Fitting an antibody to an acylphosphatase

How can one antibody suit a surface that is oily in some places and charged in others? This site on a Pseudoscardovia acylphosphatase spans helices and loops where leucine and tryptophan lie among acidic and basic side chains. A binder must cover the nonpolar parts while accommodating both kinds of charge.

The target, possibly one domain of the protein: MDRIRRGYRGAASRETAPAEQTDCTEPSAEQTDPQTYGDGVVRKHIVVTGLVQGVGFRYETLRRARRIGVVGWVRNCMDGSVELEVQGEPLRVASMIEWLWQGPEWSRVDDVTVESIPPLGRLEAESTFIVTR

The starting antibody Fv: VH: DVQLQESGPSLVKPSQTLSLTCSVTGDSFLGFAWSWIRKFPGNRLEYMGYVRVLEDPYYNPSLKSRISITRDTSKNQYYLDLNSVTTEDTATYYCANYQLQYWGQGTLVTVSA VL: DIVLTQSPATLSVTPGNSVSLSCRASQSVSDYLHWYQQKSHESPRLLIKYASLLMSGIPSRFSGSGSGTDFTLSINSVETEDFGMYFCQQSKELPYTFGGGTKLEIK

Folding the sequences together gives this model.
Amino acid sequence: MDRIRRGYRGAASRETAPAEQTDCTEPSAEQTDPQTYGDGVVRKHIVVTGLVQGVGFRYETLRRARRIGVVGWVRNCMDGSVELEVQGEPLRVASMIEWLWQGPEWSRVDDVTVESIPPLGRLEAESTFIVTR
Amino acid sequence: DVQLQESGPSLVKPSQTLSLTCSVTGDSFLGFAWSWIRKFPGNRLEYMGYVRVLEDPYYNPSLKSRISITRDTSKNQYYLDLNSVTTEDTATYYCANYQLQYWGQGTLVTVSA
Amino acid sequence: DIVLTQSPATLSVTPGNSVSLSCRASQSVSDYLHWYQQKSHESPRLLIKYASLLMSGIPSRFSGSGSGTDFTLSINSVETEDFGMYFCQQSKELPYTFGGGTKLEIK
């Protein structure tokens, strides 16, 4: 059992936006069919406390979220905490939360508070995971 | 709140596989990685390993690949299998979250002929 | 593996007096050192995480200090419910390891 090799599923399902009859030669290796919208996804509001700012937390959160395949955002708060919203398939969101409890090497995570919030639809949700202000 | 309860046999014969279940209840189940720890007679504690979703588990090298930790998310359970036990595996076994903040009550497993 | 050495092995104290328990690591664990209490027939209870952060619900008479290799758990004015075993645990690297414990008993 290795990390997610990115293959799976490939992806694609790939049958989304059908549209897309378009580029037959496009290798879709880097675009997976995200399980981040529609029925069955969850969205969580998350606050991480501890020594979590100034230690690369937001950057590592971005990298991890994109590798796992979830959408949402992360930001620093004035009280020293890090705040996120994360949306995707329940096991992927759970994997993200498991990582937040560890944090990057130089962080110290004291608590992770998670609240379920309504998922956003395809037109409202982020197209990827982003750092916001 | 998270509540953990270990279950399984209290007596196992040498050379058999010790199999335990940790049942998890409460609203905070998702998002925790799960660990097994054991306490030998004489109060020595040993971290055995953990399991996460979507990533490889970790096993303490001292268990020499005798150990398997797995989970069933649909049942809110996770499992310990320890193969080829000897009397030296007699201990109280605990499940806990990754941060070792929430612990089950522990279950004593005796390995005896 | 990182070895944690706790001393003393047993500490006898009259309620009302204060004590300090020692944990030394075989190499630096930074502040990734945690303290647990375990009473007879109970599960370990996390008292202090990251050397000095008191967990919610733990009386303020408990405190922790240290970093690197030398750590101390202090209990001011010991109460009768404080008797039992105390363990340190490091989370700097896997496998996590525990100290051998200090038994706190009534004098």

All structures and outcomes here are computed, and none is measured. H: and L: mark the binder's heavy and light chains, numbered sequentially, and residues without a prefix belong to the target. Each variant is made from the incumbent, the best design so far, and compared with it.

1. What does H:D56P do in CDR-H2, where H:Asp56 has no steady target contact? Prediction: the variant is a poorer binder. Proline makes no steady contact either, although H:Val53 gains packing against Leu91. The contacts do not explain the loss, but proline may constrain the loop unfavorably.

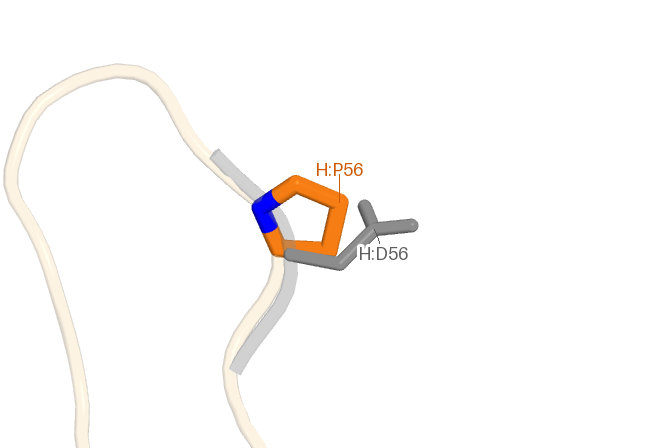
H:D56P, with the old binder laid onto the new pose and no target residue near enough to draw; close-ups show old side chains gray, new ones orange and target residues blue. In every panel, a dashed line is a polar contact in that particular model; the text goes by what most predictions agree on, which may be fewer bonds.

2. In CDR-L1, L:Tyr32 hydrogen-bonds to the backbone of Ser107. How does L:Y32D fare? Prediction: this is a far poorer binder, with no reliable pose. Aspartate may be too short to reach that backbone, and it brings negative charge toward Glu105.

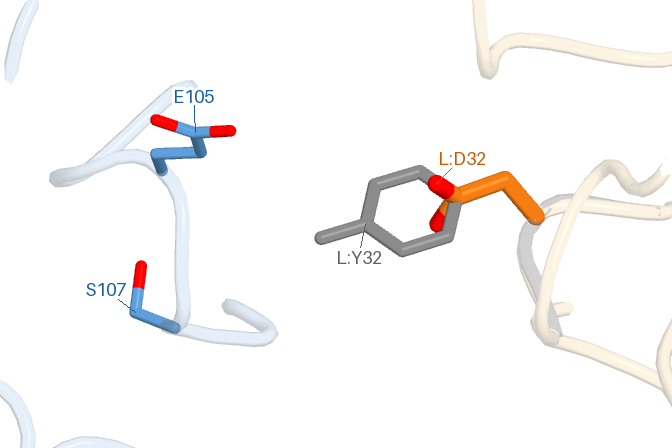
L:Y32D laid onto the earlier design's pose, with Glu105 and Ser107.

3. What happens with L:Y50R, which replaces a CDR-L2 ring lying against Arg108? Prediction: a far poorer binder results, and the complex cannot be placed with confidence. The swap plausibly trades a good packing surface for repulsion between arginines.

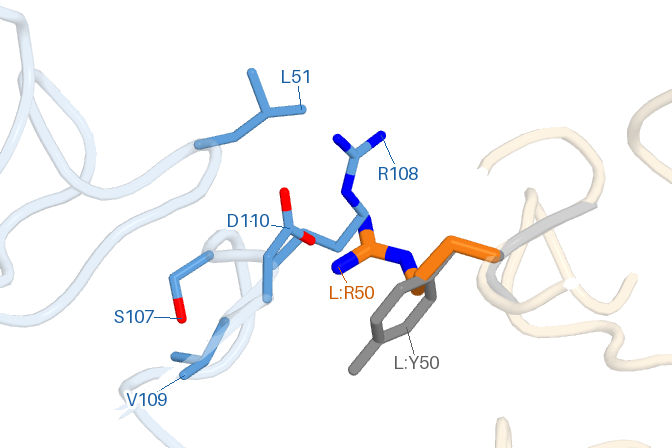
L:Y50R laid onto the earlier design's pose, with Leu51 and Ser107 through Asp110.

4. What comes of H:F32N + H:A33P + L:S30R + L:Y50F? Beforehand, H:Phe32 rests on Trp101, H:Ala33 grazes Glu98, L:Ser30 has no steady partner and L:Tyr50 lies against Arg108. Prediction: the variant is a better binder and becomes the incumbent. In a shifted pose, H:Asn32 only brushes Glu98 and Trp101, H:Pro33 packs against Glu98, L:Arg30 just reaches Glu105, and L:Phe50 covers Arg108, Val109 and Asp110. H:Val53 gains Leu91, and H:Arg52 no longer sits close to the like-charged Arg64. Broader packing and less repulsion may both help, but this comparison cannot divide the credit.

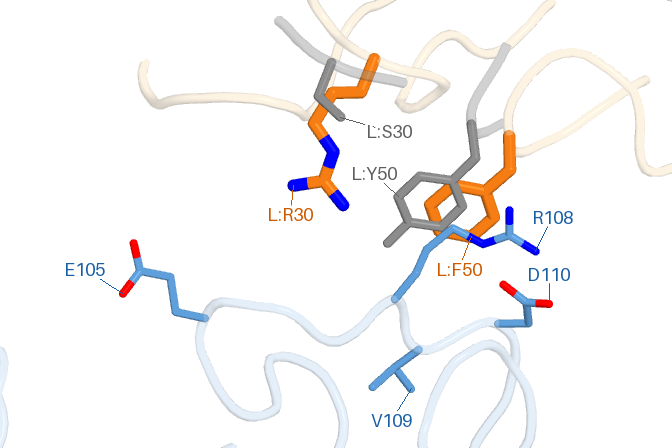
L:Y50F and L:S30R, with Glu105, Arg108, Val109 and Asp110.

5. L:Ser91, in CDR-L3, has no steady hold on the target. What does L:S91D change? Prediction: it makes a poorer binder. The pose shifts and the aspartate finds no lasting partner, so the contacts leave the cause open.

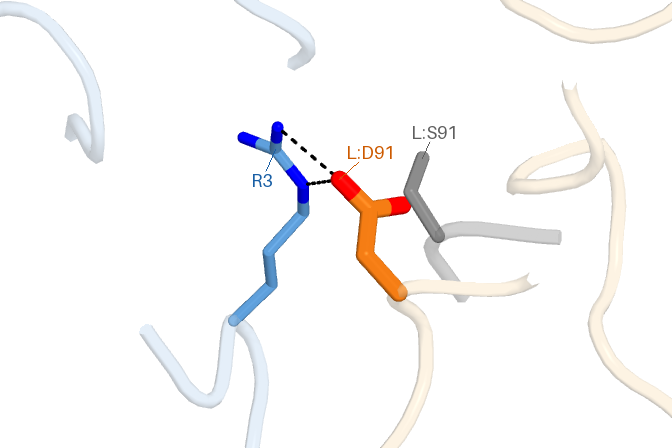
L:S91D, with Arg3.

6. How does CDR-H3 respond to H:Y98D, given that H:Tyr98 packs against Gln102? Prediction: the variant is a much poorer binder. It adopts a different pose, with H:Asp98 close to the target's Glu98. Losing the ring and bringing two acids together probably both cost something.

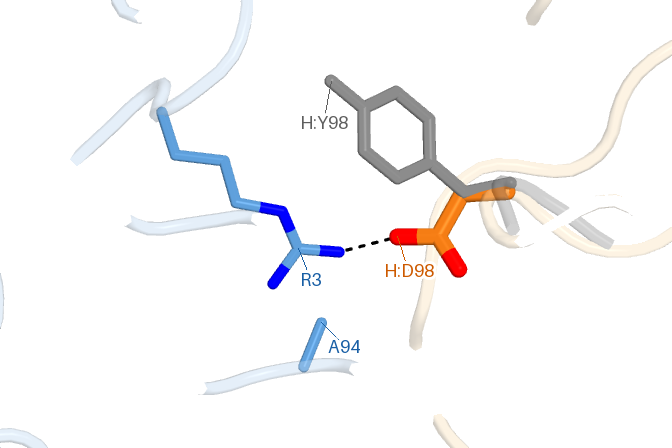
H:Y98D, with the old binder laid onto the new pose, showing Arg3 and Ala94.

7. L:Phe50 covers Arg108, Val109 and Asp110. What if L:F50Y restores its hydroxyl? Prediction: the binder is poorer. Tyrosine packs against Arg108 and Asp110 and hydrogen-bonds to the Val109 backbone. L:Arg30 gains Trp106, while L:Tyr32 loses its packing against Arg108. The new bond may not repay the cost of stripping water from the hydroxyl. This reversal isolates one swap from variant 4 and favors phenylalanine in this setting.

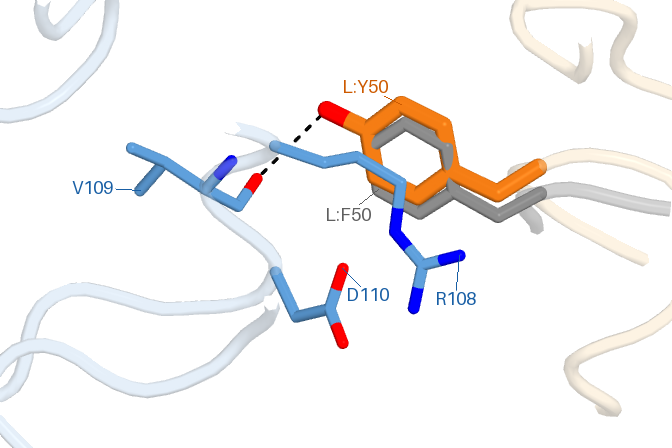
L:F50Y, with Arg108, Val109 and Asp110.

8. In CDR-H2, H:Val53 nestles against Leu91, Ala94 and Ser95, and its backbone hydrogen-bonds to Glu98. What follows from H:V53F? Prediction: a far poorer binder. Phenylalanine keeps those contacts, adds packing against Glu98 and gains a backbone hydrogen bond to Ser95, but the pose shifts. The contacts alone do not account for the loss, though the larger ring may push the rest of the interface out of register.

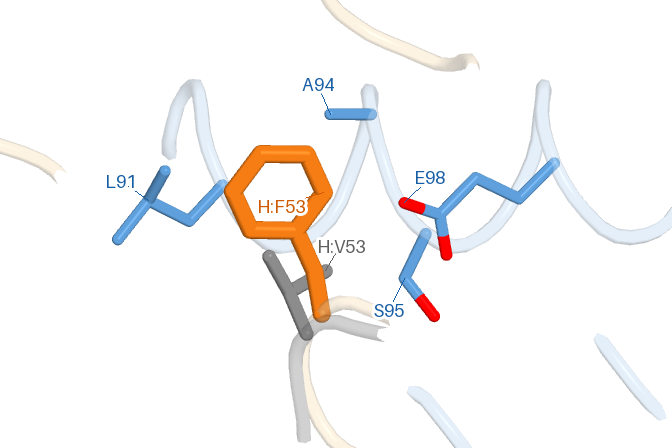
H:V53F, with the old binder laid onto the new pose, showing Leu91, Ala94, Ser95 and Glu98.

9. The framework residue L:Lys49 hydrogen-bonds to the Asp110 backbone. Where does L:K49H lead? Prediction: to a much poorer binder whose pose is uncertain. Histidine is shorter and mostly neutral, so it probably lacks the reach and charge that suit this acidic spot.

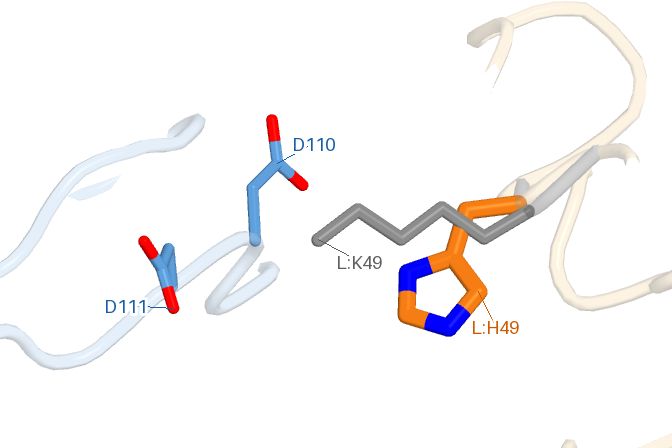
L:K49H laid onto the earlier design's pose, with Asp110 and Asp111.

10. What is the effect of H:Q101D, at a CDR-H3 position with no steady target contact? Prediction: this is a better binder, and it takes over as incumbent. The aspartate also stays clear of the target, but H:Tyr50 gains a hydrogen bond to Gln102. The benefit may be indirect, perhaps through the shape of the loop.

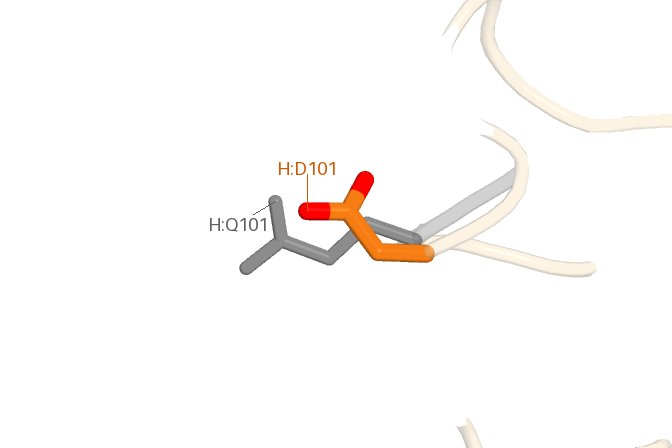
H:Q101D, with no target residue near enough to draw.

11. L:Tyr32 now packs against Arg108 as well as bonding to the Ser107 backbone. How does L:Y32K compare? Prediction: the variant is a better binder and is carried forward. Lysine keeps the hydrogen bond and gives up the packing. Together with variant 2, this suggests that a long hydrogen-bond donor matters more than a ring. Positive charge may also suit the neighborhood of Glu105, although no salt bridge appears.

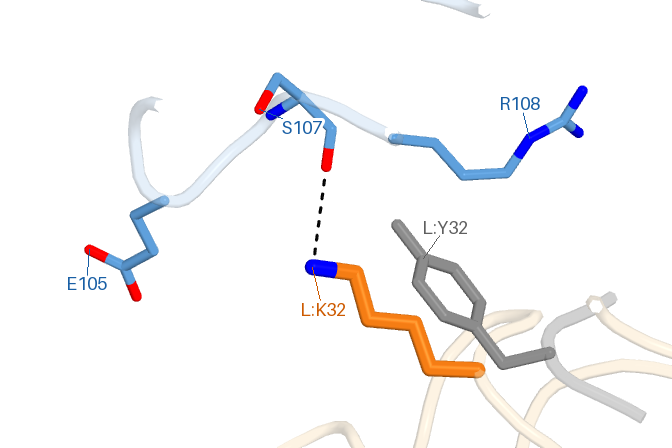
L:Y32K, with Glu105, Ser107 and Arg108.

12. In CDR-L2, L:Leu53 only skims Arg108 and Asp110. What does L:L53F bring? Prediction: a comparable binder, so the incumbent stays. The ring settles against Arg108 as the pose shifts, but this extra packing apparently adds little.

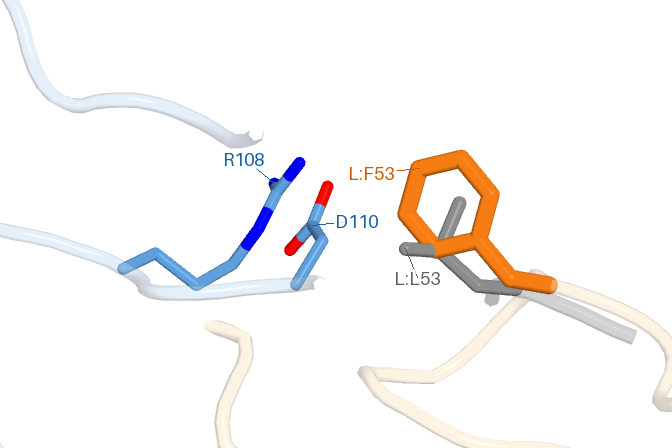
L:L53F, with Arg108 and Asp110.

13. H:Asp56 still lacks a steady partner. How does H:D56H fare? Prediction: the variant is about as good a binder, and the incumbent remains. Histidine finds no steady partner either. The acid seems dispensable, which suggests that the loss in variant 1 comes from proline itself.

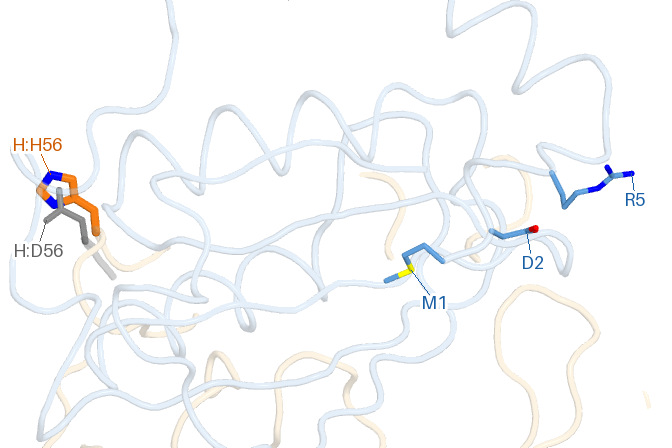
H:D56H, with Met1, Asp2 and Arg5.

14. By now L:Arg30 hydrogen-bonds to the Glu105 backbone and leans on Trp106. What does L:R30K do? Prediction: it gives a similar binder and is not kept. In a shifted pose, lysine retains Trp106 without the hydrogen bond. That bond thus seems optional when a long basic side chain still lies against the tryptophan.

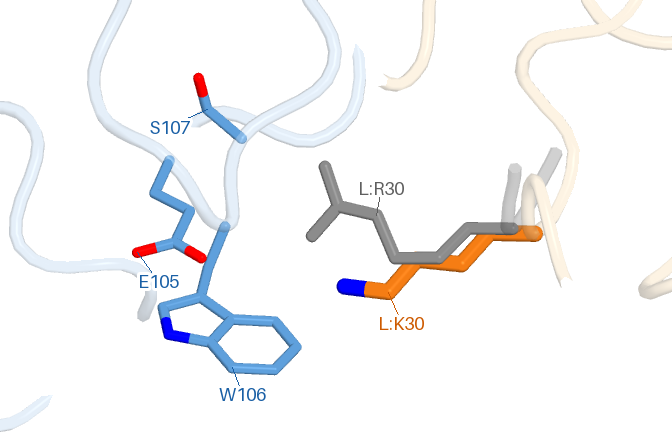
L:R30K, with Glu105, Trp106 and Ser107.

15. What about L:L53I, which rearranges the leucine skimming Arg108 and Asp110? Prediction: the binder is essentially unchanged, and leucine stays. Isoleucine touches the same residues just as lightly, consistent with a peripheral position that accepts several nonpolar shapes.

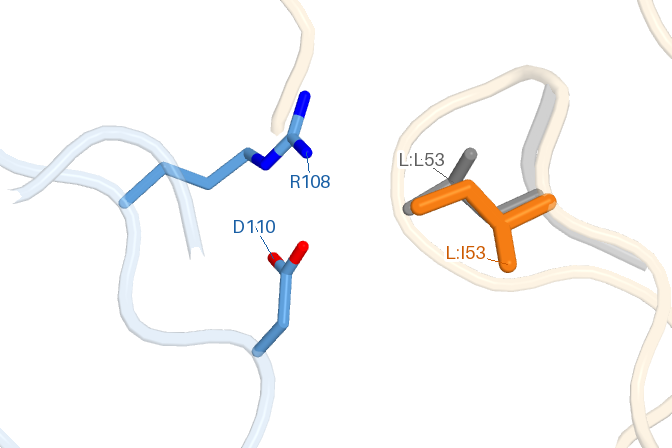
L:L53I, with Arg108 and Asp110.

16. In the present incumbent, what happens when L:F50R replaces the ring covering Arg108, Val109 and Asp110? Prediction: the variant is a poorer binder. Arginine packs against Arg108 and Asp110 and forms a salt bridge with the latter, but it sets its charge beside Arg108 and loses Val109. The pose shifts, and L:Arg30 loses its bond to Glu105. As in variant 3, repulsion and the missing ring are the likely costs.

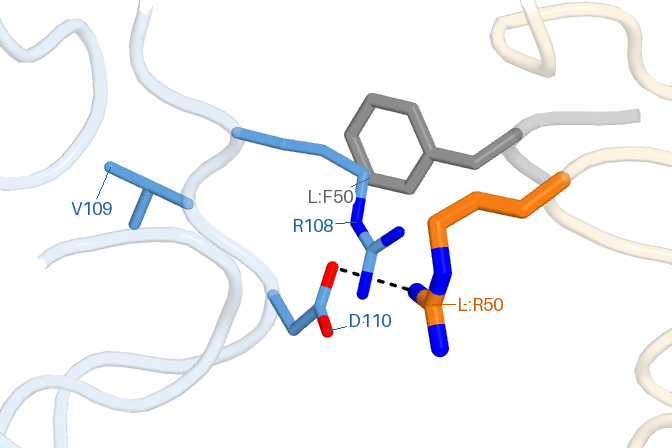
L:F50R, with Arg108, Val109 and Asp110.

17. What comes of H:L30F + H:E55V + L:D31T + L:L53R? Beforehand, H:Leu30 rests on Leu91 and Ala94, H:Glu55 forms a salt bridge with Arg64, L:Asp31 forms one with Arg108, and L:Leu53 skims Arg108 and Asp110. Prediction: this is a far poorer binder. The pose shifts, and H:Phe30 spreads across Lys44, Pro90, Val93, Ala94 and Ile97, while L:Arg53 gains a salt bridge with Asp110. However, H:Val55 has no steady contact and L:Thr31 only grazes Arg108. Losing the original salt bridges may outweigh the gains, though no swap can be blamed individually.

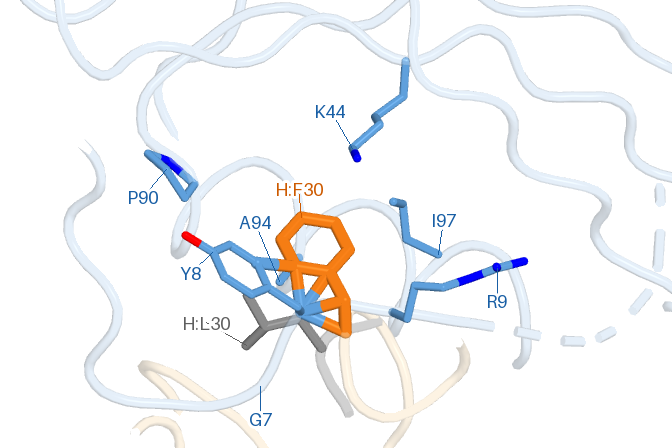
H:L30F, with Gly7, Tyr8, Arg9, Lys44, Pro90, Ala94 and Ile97.

The best design overall is variant 11, carrying H:F32N + H:A33P + H:Q101D + L:S30R + L:Y32K + L:Y50F. It is a far better predicted binder than the start, and its interface is modelled with confidence.

Its sequence: VH: DVQLQESGPSLVKPSQTLSLTCSVTGDSFLGNPWSWIRKFPGNRLEYMGYVRVLEDPYYNPSLKSRISITRDTSKNQYYLDLNSVTTEDTATYYCANYQLDYWGQGTLVTVSA VL: DIVLTQSPATLSVTPGNSVSLSCRASQSVRDKLHWYQQKSHESPRLLIKFASLLMSGIPSRFSGSGSGTDFTLSINSVETEDFGMYFCQQSKELPYTFGGGTKLEIK

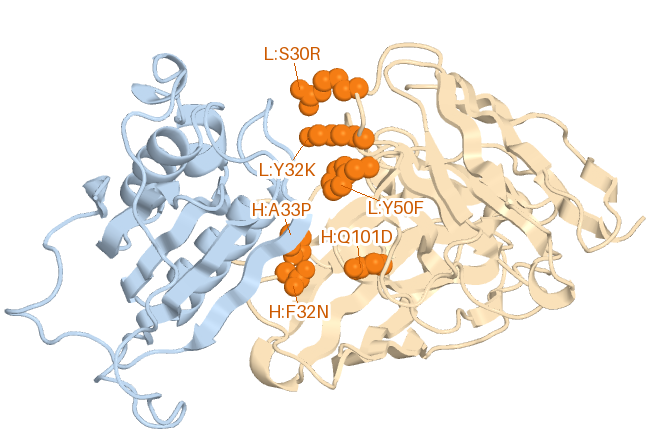
The whole final complex, with the target pale blue, the binder pale orange and side chains that differ from the start as orange spheres.

So what does this target want? Along the helix from Leu91 to Gln102, the predictions favor a compact H:Val53 and an aromatic H:Tyr98. H:Leu30 and H:Leu54 add nonpolar packing, H:Pro33 and H:Arg52 meet Glu98, H:Gln99 rests on Trp101, and H:Tyr50 bonds to Gln102. Away from direct contact, aspartate is preferred to glutamine at H:101.

From Glu105 to Asp110, the predictions favor lysines at L:32 and L:49 that reach the target's backbone, arginine or lysine at L:30 against Trp106, and phenylalanine at L:50. The acids H:Glu55 and L:Asp31, paired with Arg64 and Arg108, look worth keeping, though neither is tested alone.

The predictions disfavor arginine at L:50, aspartate at L:32, L:91 or H:98, histidine at L:49, a bulky ring at H:53 and proline at H:56. An added contact is favored only when the rest of the interface can accommodate it.